Biochemist: A phenylalanine juts from a strand of our target, the pectin-cleaving enzyme polygalacturonase, and a nanobody is designed to sit against it.

The target sequence is: MQGGSGSASNIKFIDIEMHRVRNPIIIDQNYCTDRQNPCKEQGSAVQVKDVLYHNITGTSTSDVAIRFDCSKSFACEGFVLRGVDLRRSKGDAAAEAFCDNVKFTGINGHVSPMCPH

The starting nanobody is: QVQLQESGGGLVQTGGSLRLSCKASGRTSSIKAMAWSRQAPGKQREFVASITTDDDDEYYSGSVKGRFTVSRDNAKETVYLQMNDLKPEDSAVYYCAAREKDFLPFILESYDYWGRGTQVTVSS

Modelled complex:
Amino acid sequence: MQGGSGSASNIKFIDIEMHRVRNPIIIDQNYCTDRQNPCKEQGSAVQVKDVLYHNITGTSTSDVAIRFDCSKSFACEGFVLRGVDLRRSKGDAAAEAFCDNVKFTGINGHVSPMCPH
Amino acid sequence: QVQLQESGGGLVQTGGSLRLSCKASGRTSSIKAMAWSRQAPGKQREFVASITTDDDDEYYSGSVKGRFTVSRDNAKETVYLQMNDLKPEDSAVYYCAAREKDFLPFILESYDYWGRGTQVTVSS
Repeated sequence: MQGGSGSASNIKFIDIEMHRVRNPIIIDQNYCTDRQNPCKEQGSAVQVKDVLYHNITGTSTSDVAIRFDCSKSFACEGFVLRGVDLRRSKGDAAAEAFCDNVKFTGINGHVSPMCPH
Repeated sequence: QVQLQESGGGLVQTGGSLRLSCKASGRTSSIKAMAWSRQAPGKQREFVASITTDDDDEYYSGSVKGRFTVSRDNAKETVYLQMNDLKPEDSAVYYCAAREKDFLPFILESYDYWGRGTQVTVSS
């Protein structure tokens, strides 16, 4: 039914430094309890498309600094990463990316962490 | 339900420092993030920095990267902005903001409560 259905599109995150942030980059369509997830108020029915991350830098307190957990029914399409450098705030291991059901139209410049496949 | 009061603005020379404070009062337990924005005459309001209340996640505009630090004292319900290496371009009215909803802390349109502002003037 209504209320939660629809789409979020043409979203631009430009020139932001994140310092010890738990979830620097996150889209989670499958469960909406995380306060940094755009679907928090509407559940997993919202399609997310045409999202730009440009010049995003900083540190994450979570091991997974980039999480695109998109639904199979409403895949995240039109995503661009242009100059992303997110590191763990502590420890020796590199930050990780989790990417499911996301389709990129561009990955440009340095991008770290990278989606595994 | 939330009231915000800024302090610490003033006149400072290029290269100098100021520390702004924003005290929150009222129903403060519901606040999820606090932010600083600024607006110079004839210019659009600009995000400066923000901090979340549960994890103290810090976000900064690229324009202030490396020069400004946001911090929070939960016991005093106060957020601070330490501004170092100030430039004439930093001159503006600085506003404190707070919000109750969990959303992206650097999106100023999502903030529900706003202070009256404090003037910062950086002379050359």

Numbering is sequential along each chain. How do they meet?

Structural biologist: All the structures are computed, so every effect on binding is a prediction, not a measurement. That phenylalanine, target F13, lies against binder L104 and F106 in CDR3. Binder E58, Y60 and G62 form backbone hydrogen bonds with target H19, E17 and D15, like one strand pairing with another. Each step is compared with the incumbent, the best design so far.

Biochemist: What do the CDR2 mutations E58H and Y59Q do?

Structural biologist: Predicted affinity falls sharply. Binder E58 had a salt bridge to target R20 and rested on H19, while Y59 covered target M18 and V21. The variant has no reliable placement. Glutamine probably replaces that aromatic surface poorly, but the two mutations can't be separated.

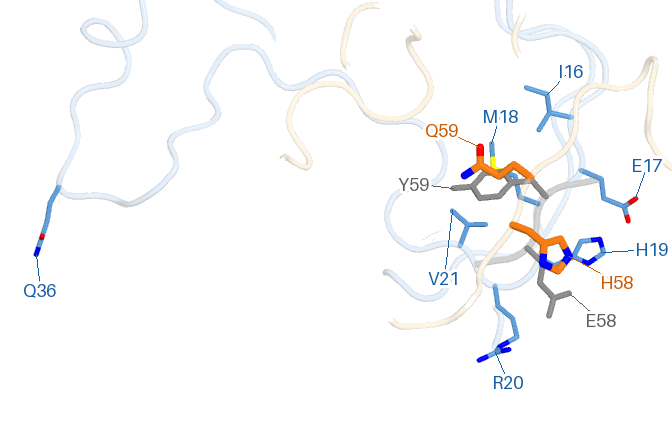
Y59Q and E58H near target M18, H19, R20 and V21, with old side chains gray, new ones orange and target residues blue. Dashes in these pictures mark polar contacts in a single prediction; the text goes by what most predictions agree on, which may be fewer bonds.

Biochemist: And Y59F with D102G?

Structural biologist: They are predicted to weaken binding greatly, and the model settles on no pose. Binder Y59 loses only its hydroxyl, and D102 had no stable contact, so the old contacts explain little. The hydroxyl may matter, or glycine may loosen CDR3.

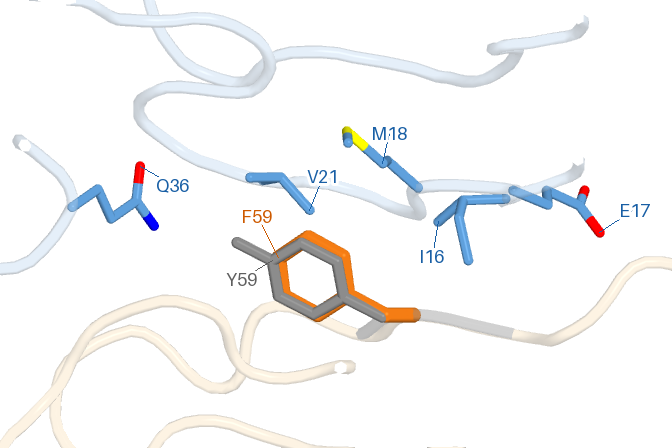
Y59F overlaid on the earlier pose, near target I16, M18, V21 and Q36.

Biochemist: What about E58S with S110Y?

Structural biologist: Predicted affinity rises, making this the incumbent. Binder S58 keeps the backbone bond to target H19 without the R20 salt bridge, and Y110 has no consistent contact. Elsewhere, binder D55 lets go of target R22, while D102 pairs with target K40 and F103 settles on P38 and K40. That added CDR3 grip may explain the gain, though neither mutation can take sole credit.

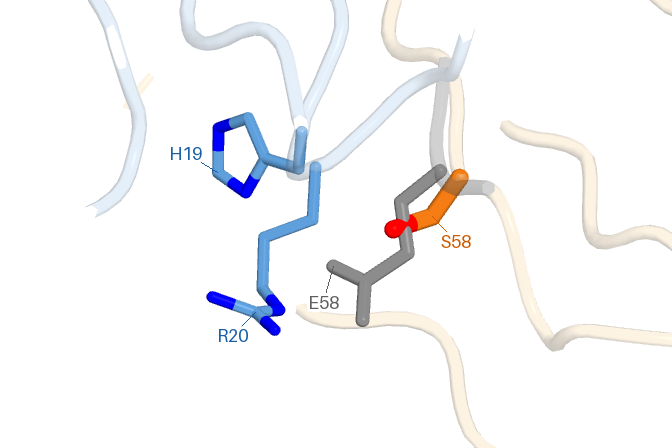
E58S beside target H19 and R20.

Biochemist: Building on that, D102A and F103Y?

Structural biologist: Predicted affinity is far lower. In the incumbent, binder D102 forms salt bridges with target R35 and K40, and F103 lies across P38, K40 and E41. Neither replacement holds a contact, the nanobody shifts, and binder T52, D55 and D57 lose R35 too. Alanine cannot pair with a positive charge, which plausibly contributes.

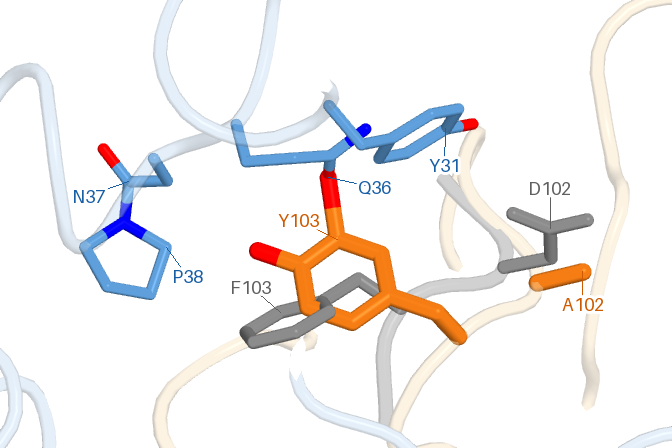
F103Y and D102A near target Y31, Q36, N37 and P38, with the old binder overlaid on the new pose.

Biochemist: How do D54T and S58V fare?

Structural biologist: Predicted affinity drops steeply. Binder D54 only grazed target R35, and S58 bonded to H19 through its backbone. No dependable pose remains. Valine could in principle make the same bond, so these contacts leave the loss unexplained.

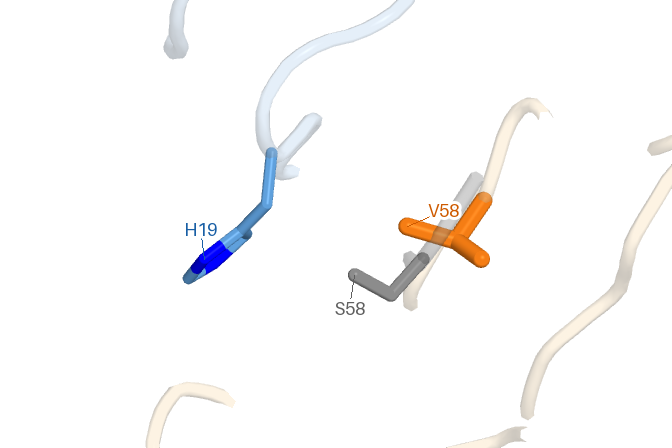
S58V beside target H19.

Biochemist: Suppose the mutations are D55N and Y59W?

Structural biologist: The pair is predicted to weaken binding severely, leaving the placement uncertain. Asparagine removes the charge that binder D55 offered target R35. Y59 fitted against target I16, M18 and V21 and hydrogen-bonded to Q36, and tryptophan may be too bulky for that space.

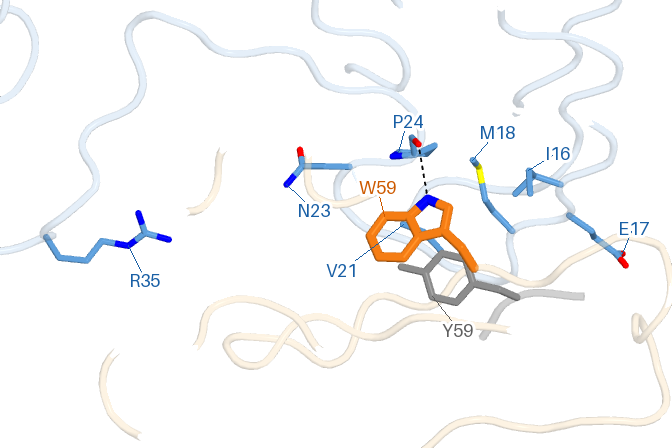
Y59W among target I16, M18, V21 and R35.

Biochemist: What happens with K101N and F103D?

Structural biologist: Predicted affinity falls. Binder K101 loses its salt bridge to target E41, and position 103 no longer covers P38, K40 and E41. The CDR2 contacts with target R35 go as well. Exchanging a positive charge and a ring for an amide and an acid probably suits the neighborhood of E41 badly.

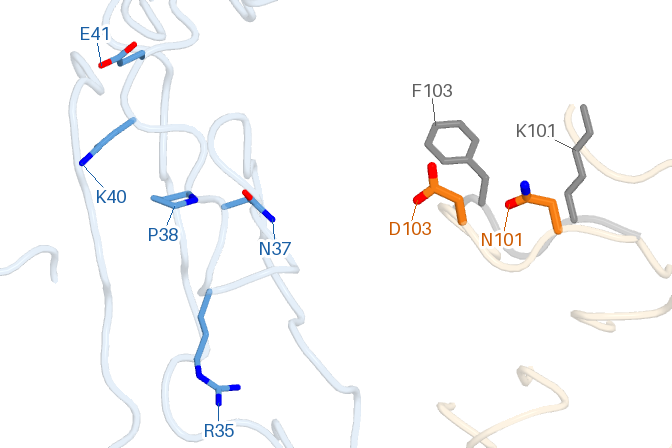
F103D and K101N near target P38, K40 and E41.

Biochemist: And Y59S together with F103L?

Structural biologist: Predicted affinity is much lower, with no convincing pose. Two binder rings go at once. Serine keeps a hydroxyl but is presumably too short to cover target I16, M18 and V21 or reach Q36, and leucine offers target P38 less flat surface.

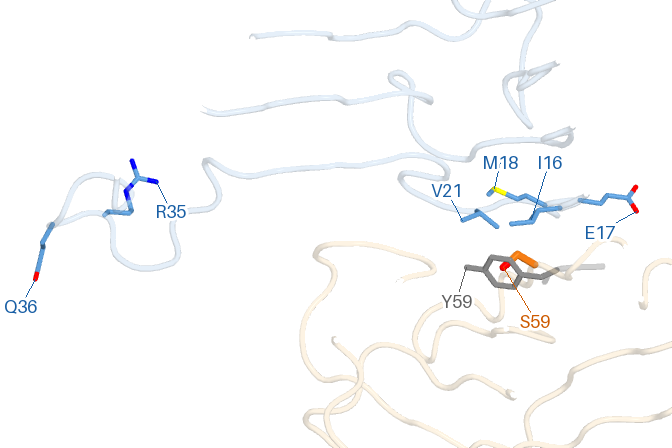
Y59S near target I16, M18, V21 and Q36.

Biochemist: What comes of K101R and P105V?

Structural biologist: Binding is predicted to weaken greatly. Although arginine keeps the charge, binder R101 misses target E41, and V105 lacks proline's contact with target R35. The nanobody moves: binder D55 finds target R22 and I107 touches F13, but CDR2 loses R35. Proline's rigidity may have been holding the loop in shape.

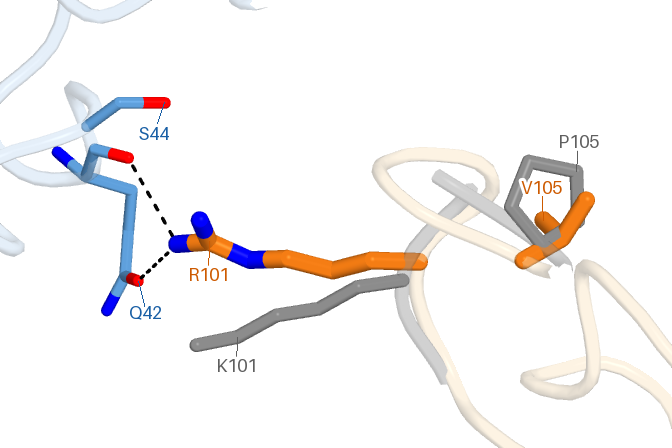
K101R and P105V near target Q42 and S44, with the old binder overlaid on the new pose.

Biochemist: How about F103Y with L104R?

Structural biologist: Predicted affinity plunges, and no pose is trustworthy. Binder L104 nestled against target F13 and Q36, with a backbone bond to R35. Arginine would put a charge against a nonpolar ring and near another arginine. The added hydroxyl at binder 103 might also disturb the fit on target P38.

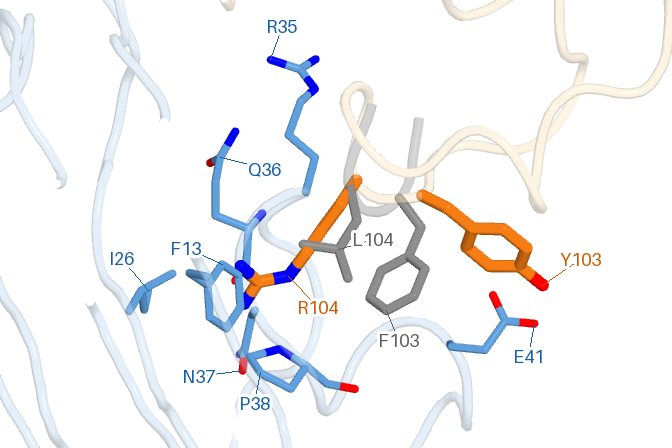
F103Y and L104R overlaid on the earlier pose, near target F13, R35, Q36 and P38.

Biochemist: What is the effect of F103L and F106V?

Structural biologist: Predicted affinity is lower. Binder L103 lacks the old contacts with target P38, K40 and E41. V106 still reaches target F13 and I16, but no longer M18, and CDR2 again releases R35. Smaller nonpolar side chains seem to fill these surfaces incompletely.

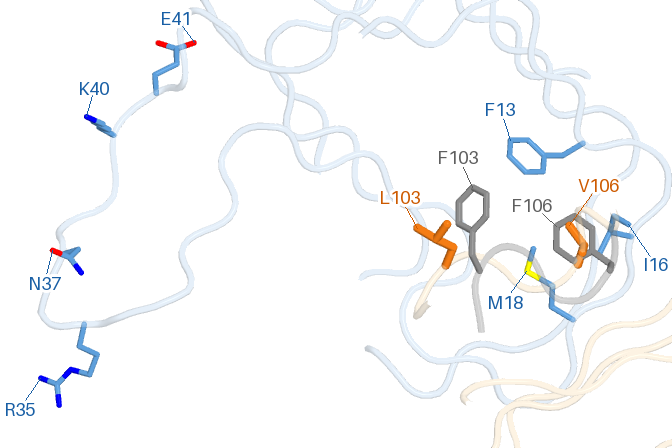
F106V and F103L near target F13, I16, M18, K40 and E41.

Biochemist: And S58D with L104A?

Structural biologist: These are predicted to weaken binding drastically, and the model cannot place the nanobody with confidence. Alanine removes most of the side chain that met target F13 and Q36. Binder S58 bonded to H19 only through its backbone, and the longer acid was tolerated there at the start, so I suspect L104A more.

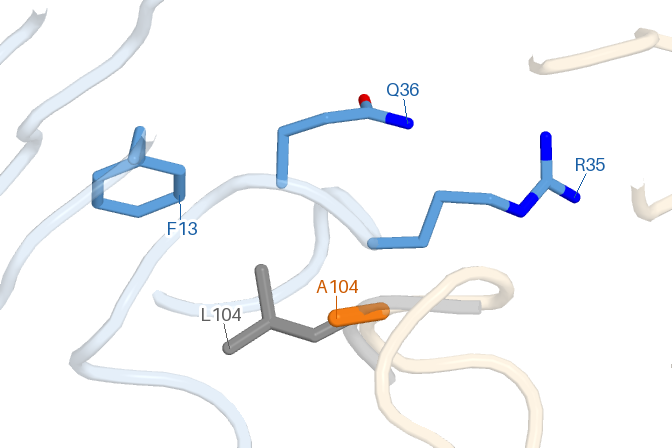
L104A overlaid on the earlier pose, beside target F13, R35 and Q36.

Biochemist: What do D54Y and F106E give?

Structural biologist: A large fall in predicted affinity, without a settled pose. Binder F106 covered target F13, I16 and M18, and burying glutamate among those nonpolar residues should be costly. Tyrosine also replaces a small binder acid at the edge of target R35.

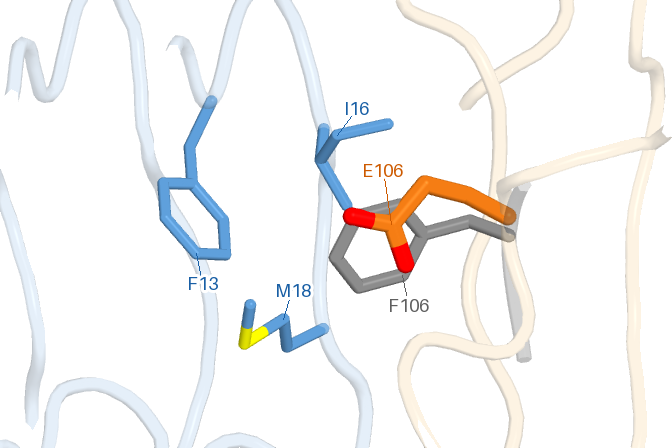
F106E overlaid on the earlier pose, against target F13, I16 and M18.

Biochemist: What if F103L is combined with P105E?

Structural biologist: Predicted affinity is again far lower, with no credible placement. The binder gives up its ring on target P38 and its proline on R35. Glutamate might seem a natural partner for that arginine, but loop shape may count for more here.

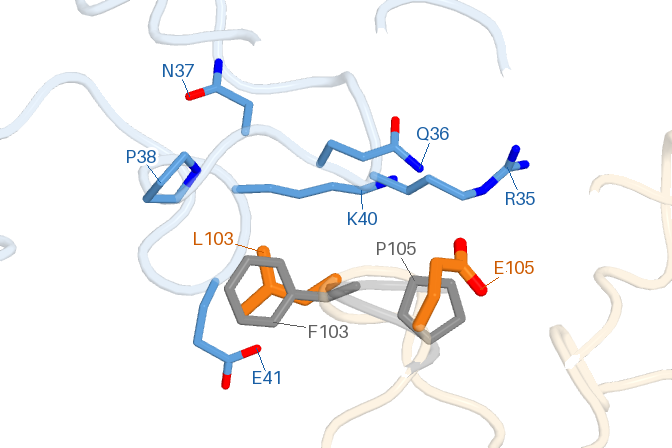
F103L and P105E overlaid on the earlier pose, near target R35, P38, K40 and E41.

Biochemist: And R99Q with E100R?

Structural biologist: They are predicted to strengthen binding, and both join the incumbent. Neither position holds a contact before or after. However, binder D102 gains a backbone hydrogen bond to target K40, Y110 hydrogen-bonds to E41, and D55 regains R22. I infer an indirect effect on how CDR3 sits.

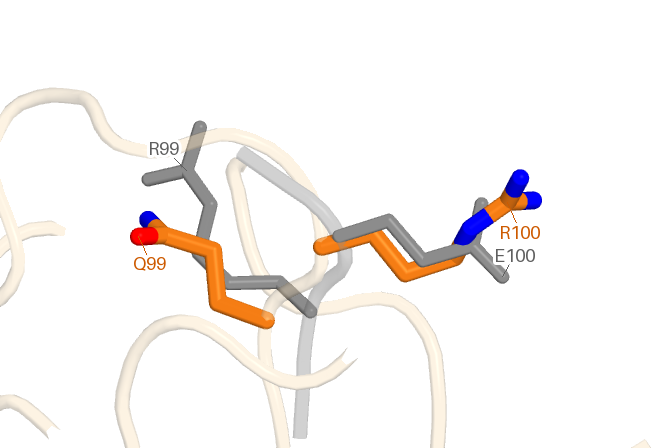
R99Q and E100R, with no target residue close enough to draw.

Biochemist: From there, D57A and S58Q?

Structural biologist: Predicted affinity is higher, so these carry forward too. Binder A57 still touches target V21, but gives up the R35 salt bridge and a hydrogen bond to R22's backbone. Q58 keeps the backbone bond to target H19 and adds packing against it. Binder D55 loses R22, and Y59 no longer presses on Q36. The packing on H19, or having one less acid crowded into CDR2, may outweigh those losses.

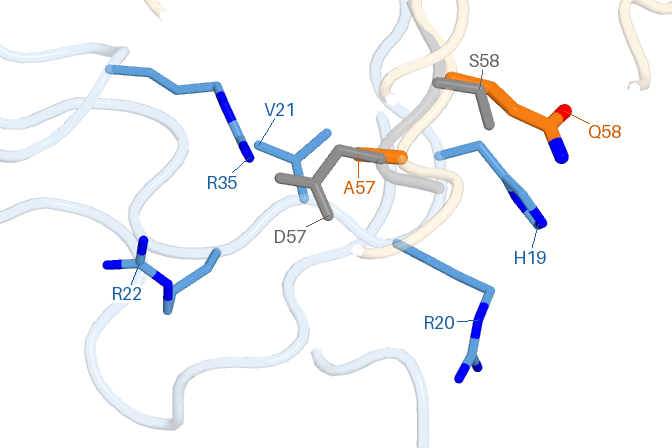
D57A and S58Q beside target H19, V21, R22 and R35.

Biochemist: What about D55W and D102Q?

Structural biologist: Predicted affinity falls a long way. Both binder aspartates formed salt bridges with target R35. Now W55 leans on target R22, and Q102 holds neither R35 nor K40. The pose shifts, binder T52 and D54 lose R35, and Y59 leaves I16. Removing two acids probably releases the arginine that ties CDR2 and CDR3 together.

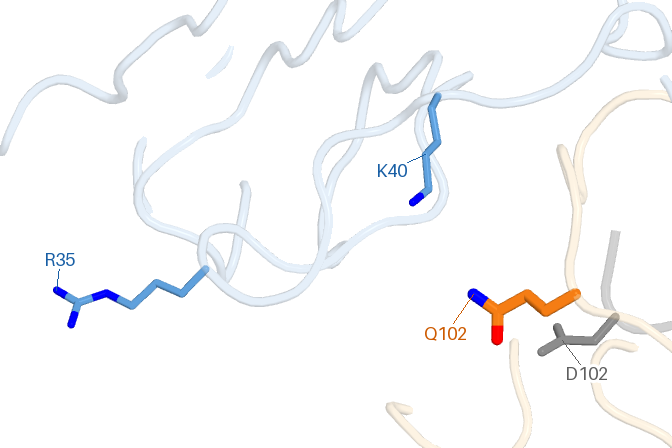
D102Q near target R35 and K40.

Biochemist: Which design comes out best overall?

Structural biologist: The incumbent carrying D57A, E58Q, R99Q, E100R and S110Y. Its predicted affinity is far higher than the starting design's, and its interface is modeled with confidence.

Its sequence is: QVQLQESGGGLVQTGGSLRLSCKASGRTSSIKAMAWSRQAPGKQREFVASITTDDDAQYYSGSVKGRFTVSRDNAKETVYLQMNDLKPEDSAVYYCAAQRKDFLPFILEYYDYWGRGTQVTVSS

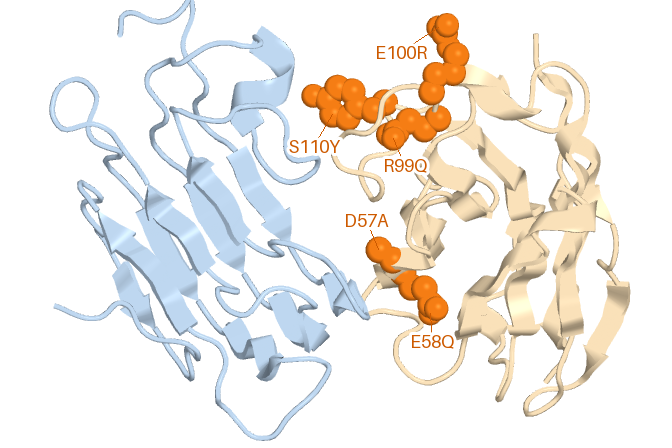
The final complex, with the target pale blue, the binder pale orange and side chains that differ from the start as orange spheres.

Biochemist: So what does this target want from a binder?

Structural biologist: The predictions favor backbone pairing with target D15, E17 and H19 through binder G62, Y60 and Q58. Beside it, target F13, I16, M18 and V21 call for nonpolar cover, mainly from binder F47, Y59, L104 and F106, with Y59 also hydrogen-bonding to Q36. Target R35 is best surrounded by acids at binder 54, 55 and 102, with T52 and P105 against it. The helical patch of target P38, K40 and E41 suits phenylalanine at binder 103, with Y110 bonding to E41.

Every step mutated two residues, so individual preferences are inferences. Still, the predictions argue against replacing Y59, F103 or P105, shrinking or charging L104 or F106, or neutralizing D55 and D102 in this pose. They leave room at binder 57, 58, 99, 100 and 110, though not every substitution at 58 fared well, and they suggest the salt bridges to target R20 and R22 are dispensable.